# Antibody substitutions against a HicA family toxin

The target was a bacterial type II toxin-antitoxin system HicA family toxin.

Target sequence: MSAGLPAITGPELIKLLKKDGWEERGNRATHGISLTKTLPNGRTRTTIIPTKSRSLPTGTLKAILSSKQTGLGREGFQELLNRG

Starting Fv, with heavy chain (HC) and light chain (LC) each numbered sequentially: VH: EVQLQESGPSLVKPSQTLSLTCSVTGDSVTKHYQSWIRKFPGNKLEYMGYINTKGGTNYHPSLKSRISITRDTSKNQYYLQLNSVTTEDTATYYCASPGLEVWGAGTTVTVSS VL: DIVLTQSPATLSVTPGDSVSLSCRASQSVYAELHWYQQKSHESPRLLIKYAEELDSGIPSRFSGSGSGTDFTLSINSVETEDFGMYFCQQILRLPVTFGGGTKLEIK

In silico complex, binder last:
């Protein structure tokens, strides 16, 4: 059974990420809003979230959730959605 | 290039305080989280805690009552103080930063009467 | 605390063999799992960050995979310099914890 990622807009995702401890990094990103999170051992993760009003393209959402950006994956994303 | 070096006693008696220094070169001690980790006989690693860029600390719960991590920005050093040691604190102690990407060479501390 | 269980405790291999080391977390750590190598008389060295990203300067014969609770470090064609201890570490939740280690030794 193929299961796609739930749809979400950039602004909605930013709101969820901020509740998960992500913080905005000024106005450096011209293609969206840059967010960073400091992990418990002091390492940081960074992601850039497009701010268009439409749902994020699936490929863009996958890249944001990947180990190279937020590291949340499908599992972590679903947990963010469940917390609201 | 960031480099870290531990210094301090190699032998401490039970019930005393273990004090170690980590000397940092190549960047300011305030620019990154600065951590202490130890390796027990038998190769078990324990993350002891950190001091963050603003001087805030976080400690492993099992050590919280007797550990202190501090820093001196003028000397570019940070410190571990572990009170009331027992023989179970015998280990090799490492300083590391940031994100455990750079480690000191380690210093072995034996707690023995 | 999140417990990381590494298996096997010891792997005895001949140079040229390919091996896989396992790390299992007691609860999901998403992709916040790192791998370190520690050779005799040396400090730990970061090999893999965020489950699968090779750290700078690490040979491509090393690779990492997994997410959630089950993670694997693979070494394709072990070289003599690879013998030593391997530790996984989770950084999702405090306290930061390490696995008990796998010793890779020459057969």
């Amino acid at each position: 059974m193929s299961a796609g990622l739930p749809a979400i807009t950039g602004p909605e995702l930013i709101k969820l990420l901020k509740k998960d401890g992500w913080e905005e990094r000024g106005n450096r990103a011209t293609h969206g809003i840059s967010l960073t999170k400091t992990l418990p051992n002091g390492r940081t993760r960074t992601t850039i979230i497009p701010t268009k009003s439409r749902s994020l393209p699936t490929g863009t959402l996958k890249a944001i959730l990947s180990s190279k950006q937020t590291g949340l994956g499908r599992e972590g994303f679903q947990e963010l959605l469940n917390r609201g | 290039e960031v480099q870290l070096q531990e210094s301090g006693p190699s032998l401490v008696k039970p019930s005393q305080t273990l004090s170690l220094t980590c000397s940092v070169t190549g960047d300011s001690v305030t620019k990154h989280y600065q951590s202490w980790i130890r390796k027990f006989p038998g190769n078990k690693l324990e993350y002891m805690g950190y001091i963050n860029t603003k001087g805030g600390t976080n400690y492993h719960p099992s050590l919280k009552s007797r550990i202190s991590i501090t820093r001196d920005t003028s000397k570019n050093q940070y410190y571990l103080q572990l009170n009331s040691v027992t023989t179970e604190d015998t280990a090799t102690y490492y300083c590391a930063s940031p994100g455990l990407e750079v480690w000191g060479a380690g210093t072995t501390v034996t707690v023995s009467s | 605390d999140i417990v990381l269980t590494q298996s096997p405790a010891t792997l005895s291999v001949t140079p040229g063999d390919s091996v896989s080391l396992s790390c299992r977390a007691s609860q999901s750590v998403y992709a916040e799992l790192h791998w370190y190598q520690q050779k005799s008389h040396e400090s730990p060295r970061l090999l893999i960050k965020y489950a699968e990203e090779l750290d700078s300067g690490i040979p491509s014969r090393f690779s990492g995979s997994g997410s959630g609770t089950d993670f694997t470090l693979s070494i394709n064609s072990v070289e003599t310099e690879d013998f030593g201890m391997y530790f996984c570490q989770q950084i999702l939740r405090l306290p930061v914890t390490f696995g008990g280690g796998t010793k890779l030794e020459i057969k």

All structures and outcomes here come from computed predictions, not from measurements of binding.

## 1. LC S28K and E52Q

LC S28 hydrogen-bonded to target E75, and LC E52 to target S67. With lysine and glutamine in their places, the mutant ranked lower. It could not be placed reliably on the target, leaving neither substitution individually to blame.

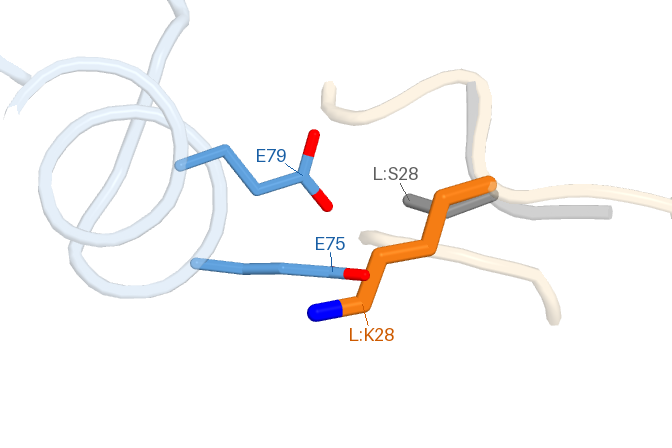
LC S28K overlaid on the earlier pose near target E75 and E79, with the old side chain gray, the new one orange and target residues blue. Throughout, dashed lines are the polar contacts of just the one model drawn; only those that persist from model to model count as bonds in the text.

## 2. HC G99H and LC Y50K

HC G99 grazed target N41 and R43, while LC Y50 hydrogen-bonded to R43 and packed against R43 and R45. The double substitution was predicted to be damaging, and no dependable pose emerged. Lysine may have been repelled by the arginines, or histidine may have crowded the glycine's site.

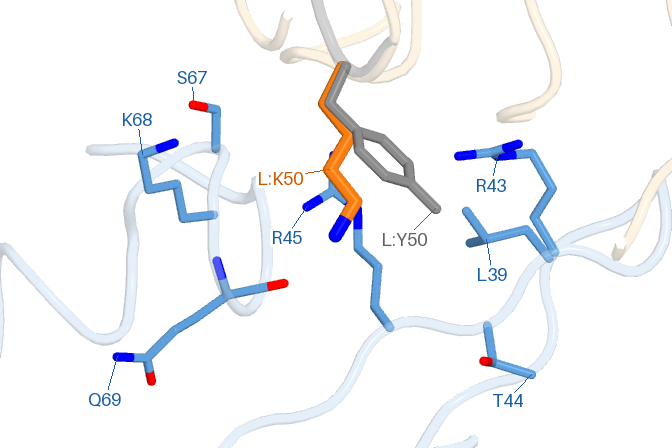
LC Y50K overlaid on the earlier pose near target L39, R43 and R45.

## 3. LC S28N

Asparagine alone replaced LC S28, the hydrogen-bond partner of target E75. This mutant came out behind in the prediction, with its placement uncertain. Both replacements for this serine were larger, so size may have mattered, but no contacts were available to confirm that.

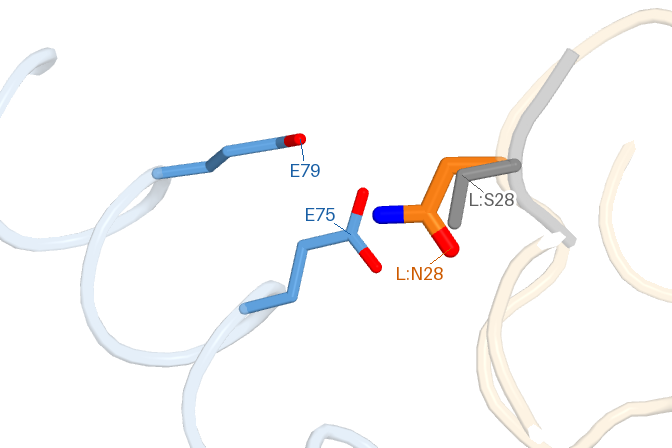
LC S28N overlaid on the earlier pose beside target E75 and E79.

## 4. LC E52P

Proline replaced the CDR-L2 glutamate that hydrogen-bonded to target S67. The modelled interaction got stronger, and this became the working design.

LC P52 made no consistent contact itself. LC Y50 gained a hydrogen bond to target N41, while the HC E101 salt bridge to target R43 and the LC S28 bond to target E75 disappeared. These exchanges did not clearly explain the gain; proline may have restrained the loop favorably.

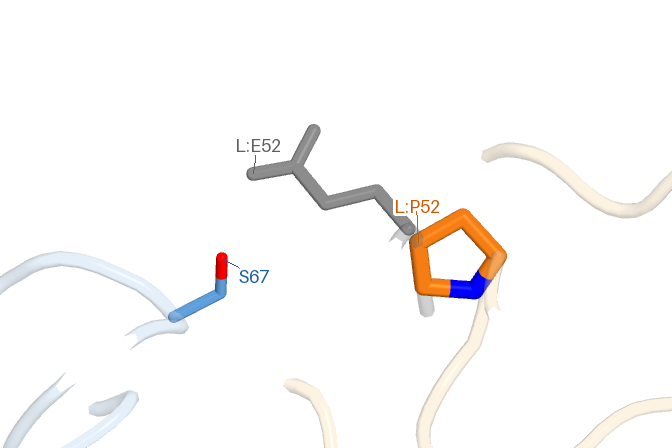
LC E52P beside target S67.

## 5. HC Y33E and G99N

HC Y33 lay against target P40, N41 and G42, and HC G99 shared a backbone hydrogen bond with N41. Substituting both made the modelled interaction far weaker.

The binder shifted, with HC E33 touching only target G42 and HC N99 skimming G42 through T44. Glutamate may have suited this uncharged turn poorly, or asparagine may have disturbed the close approach that glycine allowed.

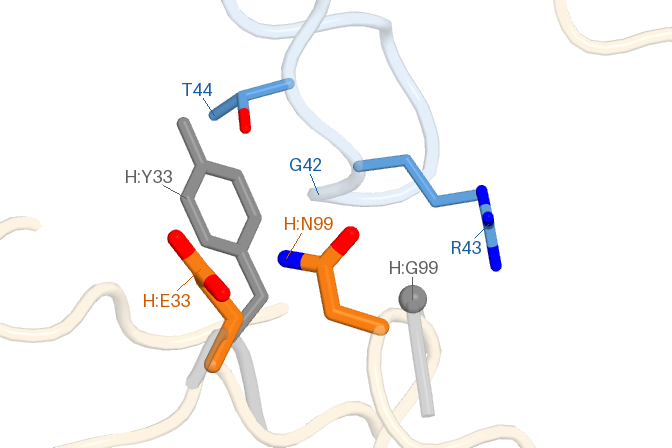
HC Y33E and G99N near target G42, R43 and T44, with the old binder overlaid on the new pose.

## 6. HC P98Y and LC V96I

HC P98 rested on target N41, and LC V96 on target P40. The pair was predicted to improve binding, and both joined the working design.

LC I96 reached both P40 and N41, whereas HC Y98 only brushed target R43. Isoleucine's extra carbon plausibly filled space beside the turn, although its contribution was not isolated.

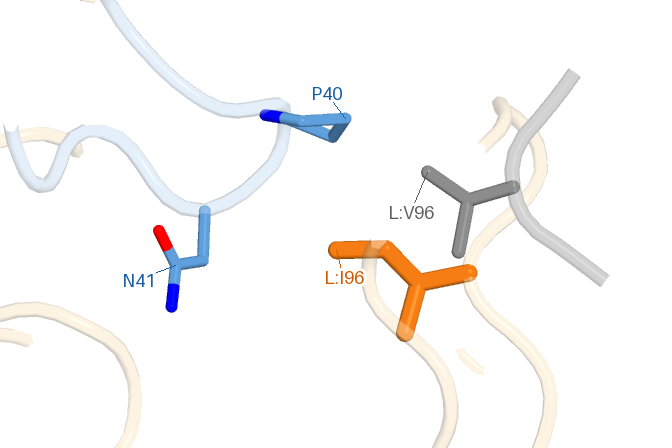
LC V96I against target P40 and N41.

## 7. HC Y33Q and LC Y30R

HC Y33 contacted target T38, N41 and G42. LC Y30 packed against target L72, E75, G76 and E79, also hydrogen-bonding to E79. The mutant ranked higher, and both substitutions were carried forward.

HC Q33 hydrogen-bonded to the target P40 backbone and still touched G42. LC R30 kept the L72 contact and formed salt bridges with target D20 and E79. Pairing with these helical acids may have outweighed the nearby positive charges of target K37 and R83.

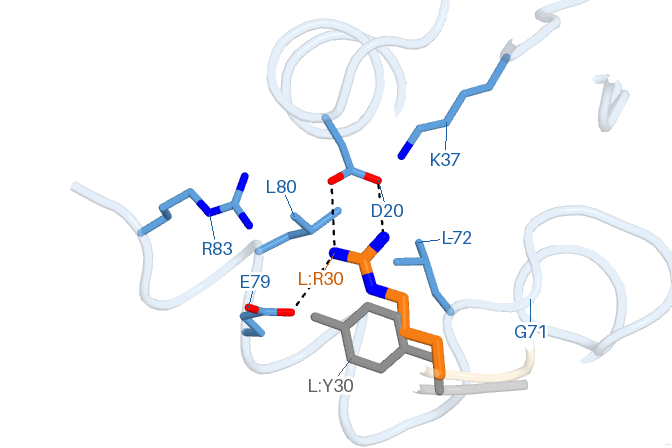
LC Y30R among target D20, K37, L72, E79 and R83.

## 8. LC Y50F and L94I

LC Y50 now lay against target L39 and R45, and LC L94 against target P40. These conservative substitutions were predicted to impair binding and were dropped.

Both new side chains kept the same partners, and HC G99 and L100 even gained contacts with target N41. The contacts therefore did not explain the decline.

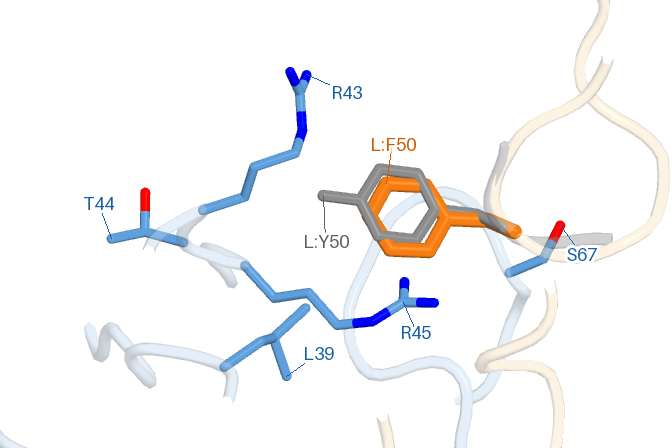
LC Y50F near target L39, R43 and R45.

## 9. HC Y98E

HC Y98 had only a glancing contact with target R43. Glutamate was predicted to be tolerated, and the working design stayed unchanged. HC E98 made a backbone hydrogen bond with R43 but no salt bridge, suggesting that its charge went largely unused.

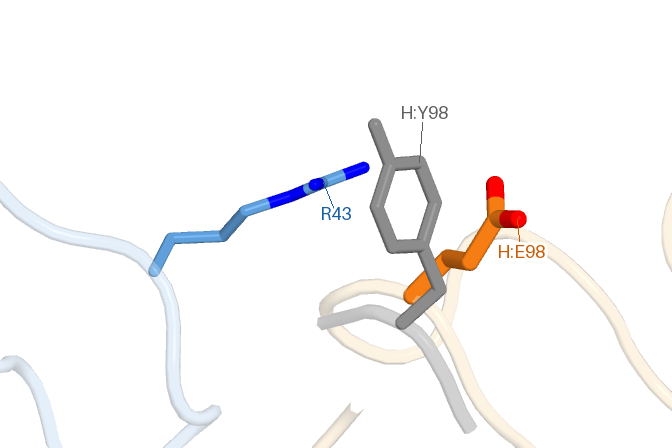
HC Y98E beside target R43.

## 10. HC G99A and LC E32W

HC G99 lightly touched target N41 and R43. LC E32 packed against target L39 and R45 and formed a salt bridge with R45. The mutant came out behind in the prediction.

HC A99 packed against N41 and R43, while LC W32 contacted target L39 and T70 but lost R45. Losing the charge pair was a plausible cost, though removing the glycine could also have contributed.

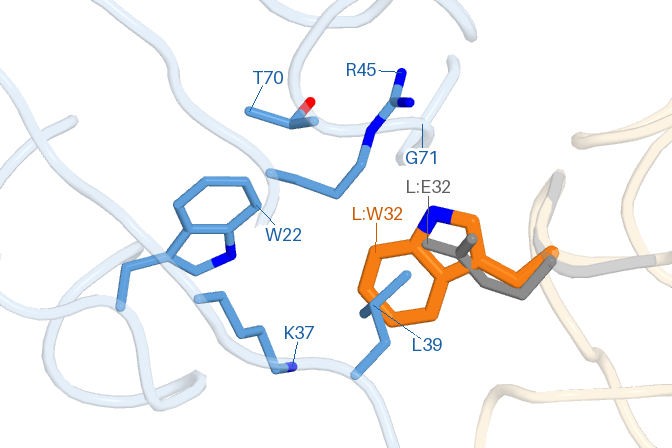
LC E32W near target L39, R45 and T70.

## 11. HC H32D and Q33Y

HC H32 had no lasting target contact, while HC Q33 bonded to the target P40 backbone and touched G42. The mutant ranked about level with the working design and was not kept.

HC D32 gained a salt bridge to target R43, and the restored tyrosine packed against N41 and G42. An exposed salt bridge may add little, since both charges must give up water to form it.

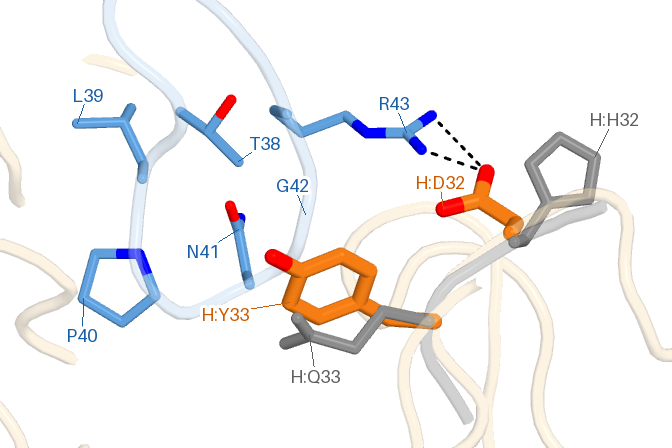
HC H32D and Q33Y along target residues T38 through R43.

## 12. LC A31M and L92M

LC A31 touched target S67 and G71, with a backbone hydrogen bond to G71. LC L92 made marginal contact with target P40. The two methionines were predicted to be advantageous and entered the working design.

LC M31 packed against S67 and G71 without that hydrogen bond, and LC M92 remained peripheral. LC E53, itself unchanged, gained a hydrogen bond to target S67 and packing against S67 and K68. The pair may have helped by seating CDR-L2 closer to this target loop.

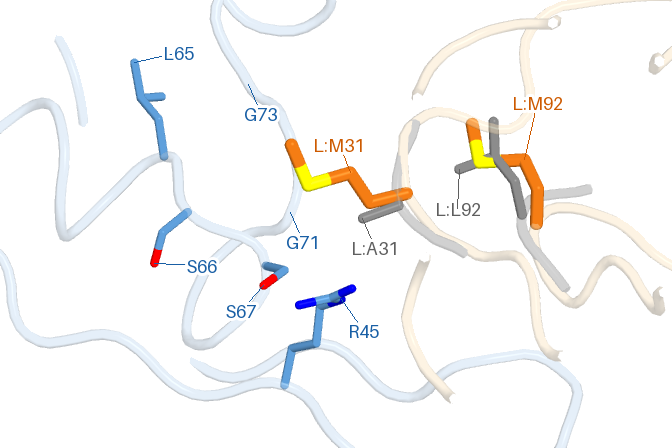
LC A31M and L92M, with target R45, S67 and G71 among the residues drawn.

## 13. HC Y50L and LC E32D

HC Y50 hardly reached target P40, while LC E32 contacted target L39 and R45, pairing its charge with R45. The prediction was essentially unchanged, and neither substitution was adopted.

HC L50 stayed marginal. LC D32 lost the packing but kept the salt bridge, and LC M31 gained a backbone hydrogen bond with R45. This suggested that charge mattered more than length at LC position 32.

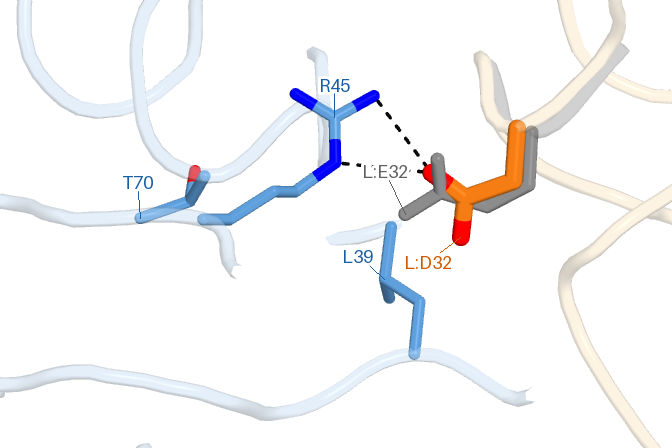
LC E32D near target L39, R45 and T70.

## 14. LC P52N

LC P52 had by now settled against target S67. With asparagine there, the modelled interaction got weaker, so proline stayed.

LC N52 scarcely touched S67, and LC E53 lost its hydrogen bond to S67 and its packing on S67 and K68. This supported the inference that proline held the loop in a useful shape.

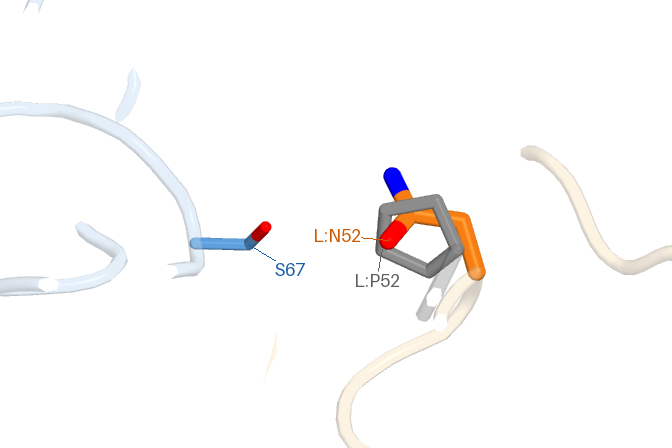
LC P52N beside target S67.

## 15. HC Y50F

This substitution removed the hydroxyl from HC Y50, which only skirted target P40. The ranking held steady, and tyrosine was retained. Phenylalanine was equally peripheral, consistent with a position that contributed little.

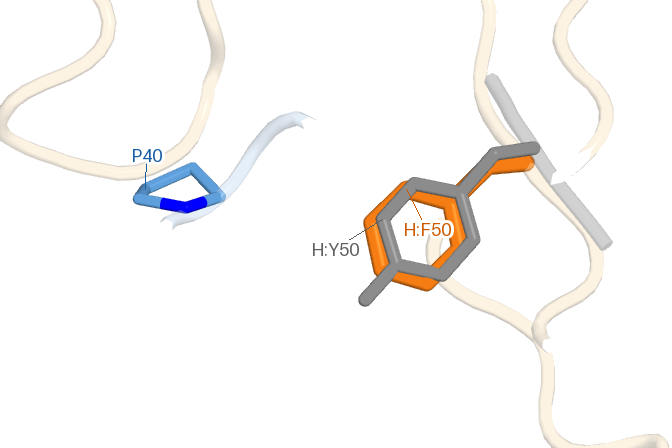
HC Y50F near target P40.

## 16. HC Q33W

Tryptophan replaced the glutamine that bonded to the target P40 backbone and touched G42. It was predicted to be tolerated but was not carried forward. HC W33 spread across target T38, P40, N41 and G42, and this broader packing may have offset the lost hydrogen bond.

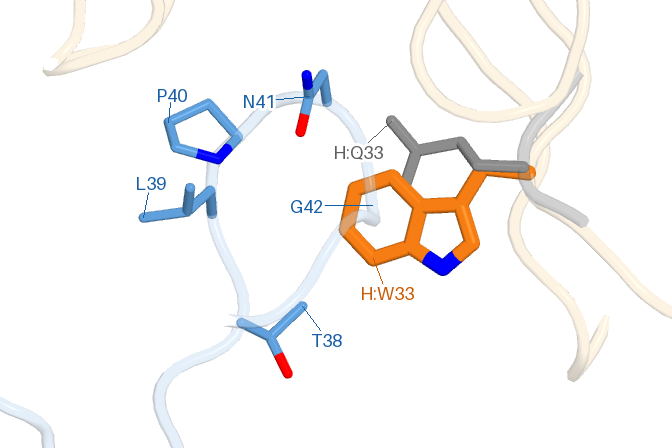
HC Q33W along target residues T38 through G42.

## 17. LC L94N

LC L94 packed against target P40. The asparagine mutant came out about even in the prediction, and leucine remained. LC N94 kept the contact, suggesting that it did not require a hydrophobic side chain.

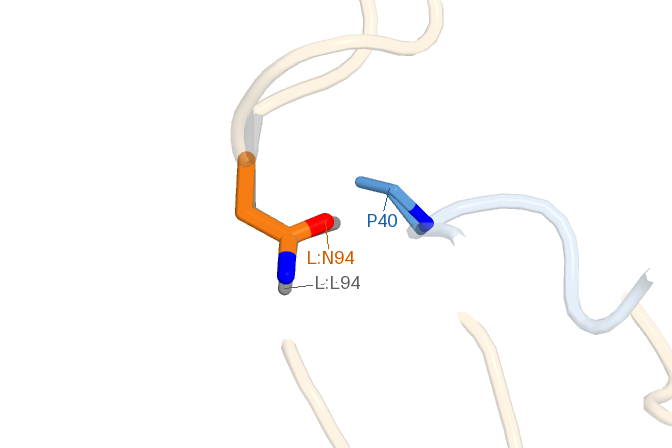
LC L94N beside target P40.

## The final design and what the target favors

Mutant 12 was the best overall, ranking far above the start with a confidently predicted interface. It carried HC Y33Q and P98Y, and LC Y30R, A31M, E52P, L92M and V96I.

Final sequence: VH: EVQLQESGPSLVKPSQTLSLTCSVTGDSVTKHQQSWIRKFPGNKLEYMGYINTKGGTNYHPSLKSRISITRDTSKNQYYLQLNSVTTEDTATYYCASYGLEVWGAGTTVTVSS VL: DIVLTQSPATLSVTPGDSVSLSCRASQSVRMELHWYQQKSHESPRLLIKYAPELDSGIPSRFSGSGSGTDFTLSINSVETEDFGMYFCQQIMRLPITFGGGTKLEIK

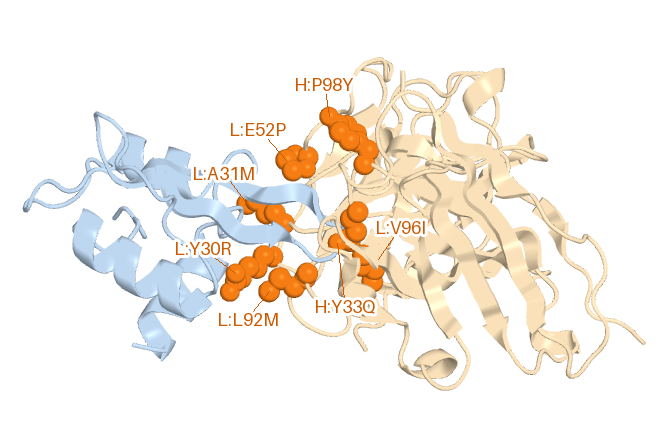
The final complex, with the target pale blue, the binder pale orange and side chains that differ from the start as orange spheres.

The predictions favored matching the target's charges locally: arginine at LC 30 for target D20 and E79, an acid at LC 32 for target R45, and the existing HC E101 and LC E53 for target R43 and K68. Adding acids near R43 brought no clear gain.

At the target's S67 loop, proline at LC 52 had the clearest support, from two single substitutions. Methionines at LC 31 and 92 were favored as a pair. Elsewhere the favored design used LC Y50 to pack on target L39 and R45, and LC I91 and I96 to cover the P40–N41 turn. HC 33 accepted glutamine or a large aromatic, while HC 50, HC 98 and LC 94 showed some latitude.

The predictions argued against asparagine at LC 28 or 52. They also urged caution over replacing HC G99 or LC Y50, or introducing HC E33 or LC W32, although each of those changes lost ground only alongside a second substitution.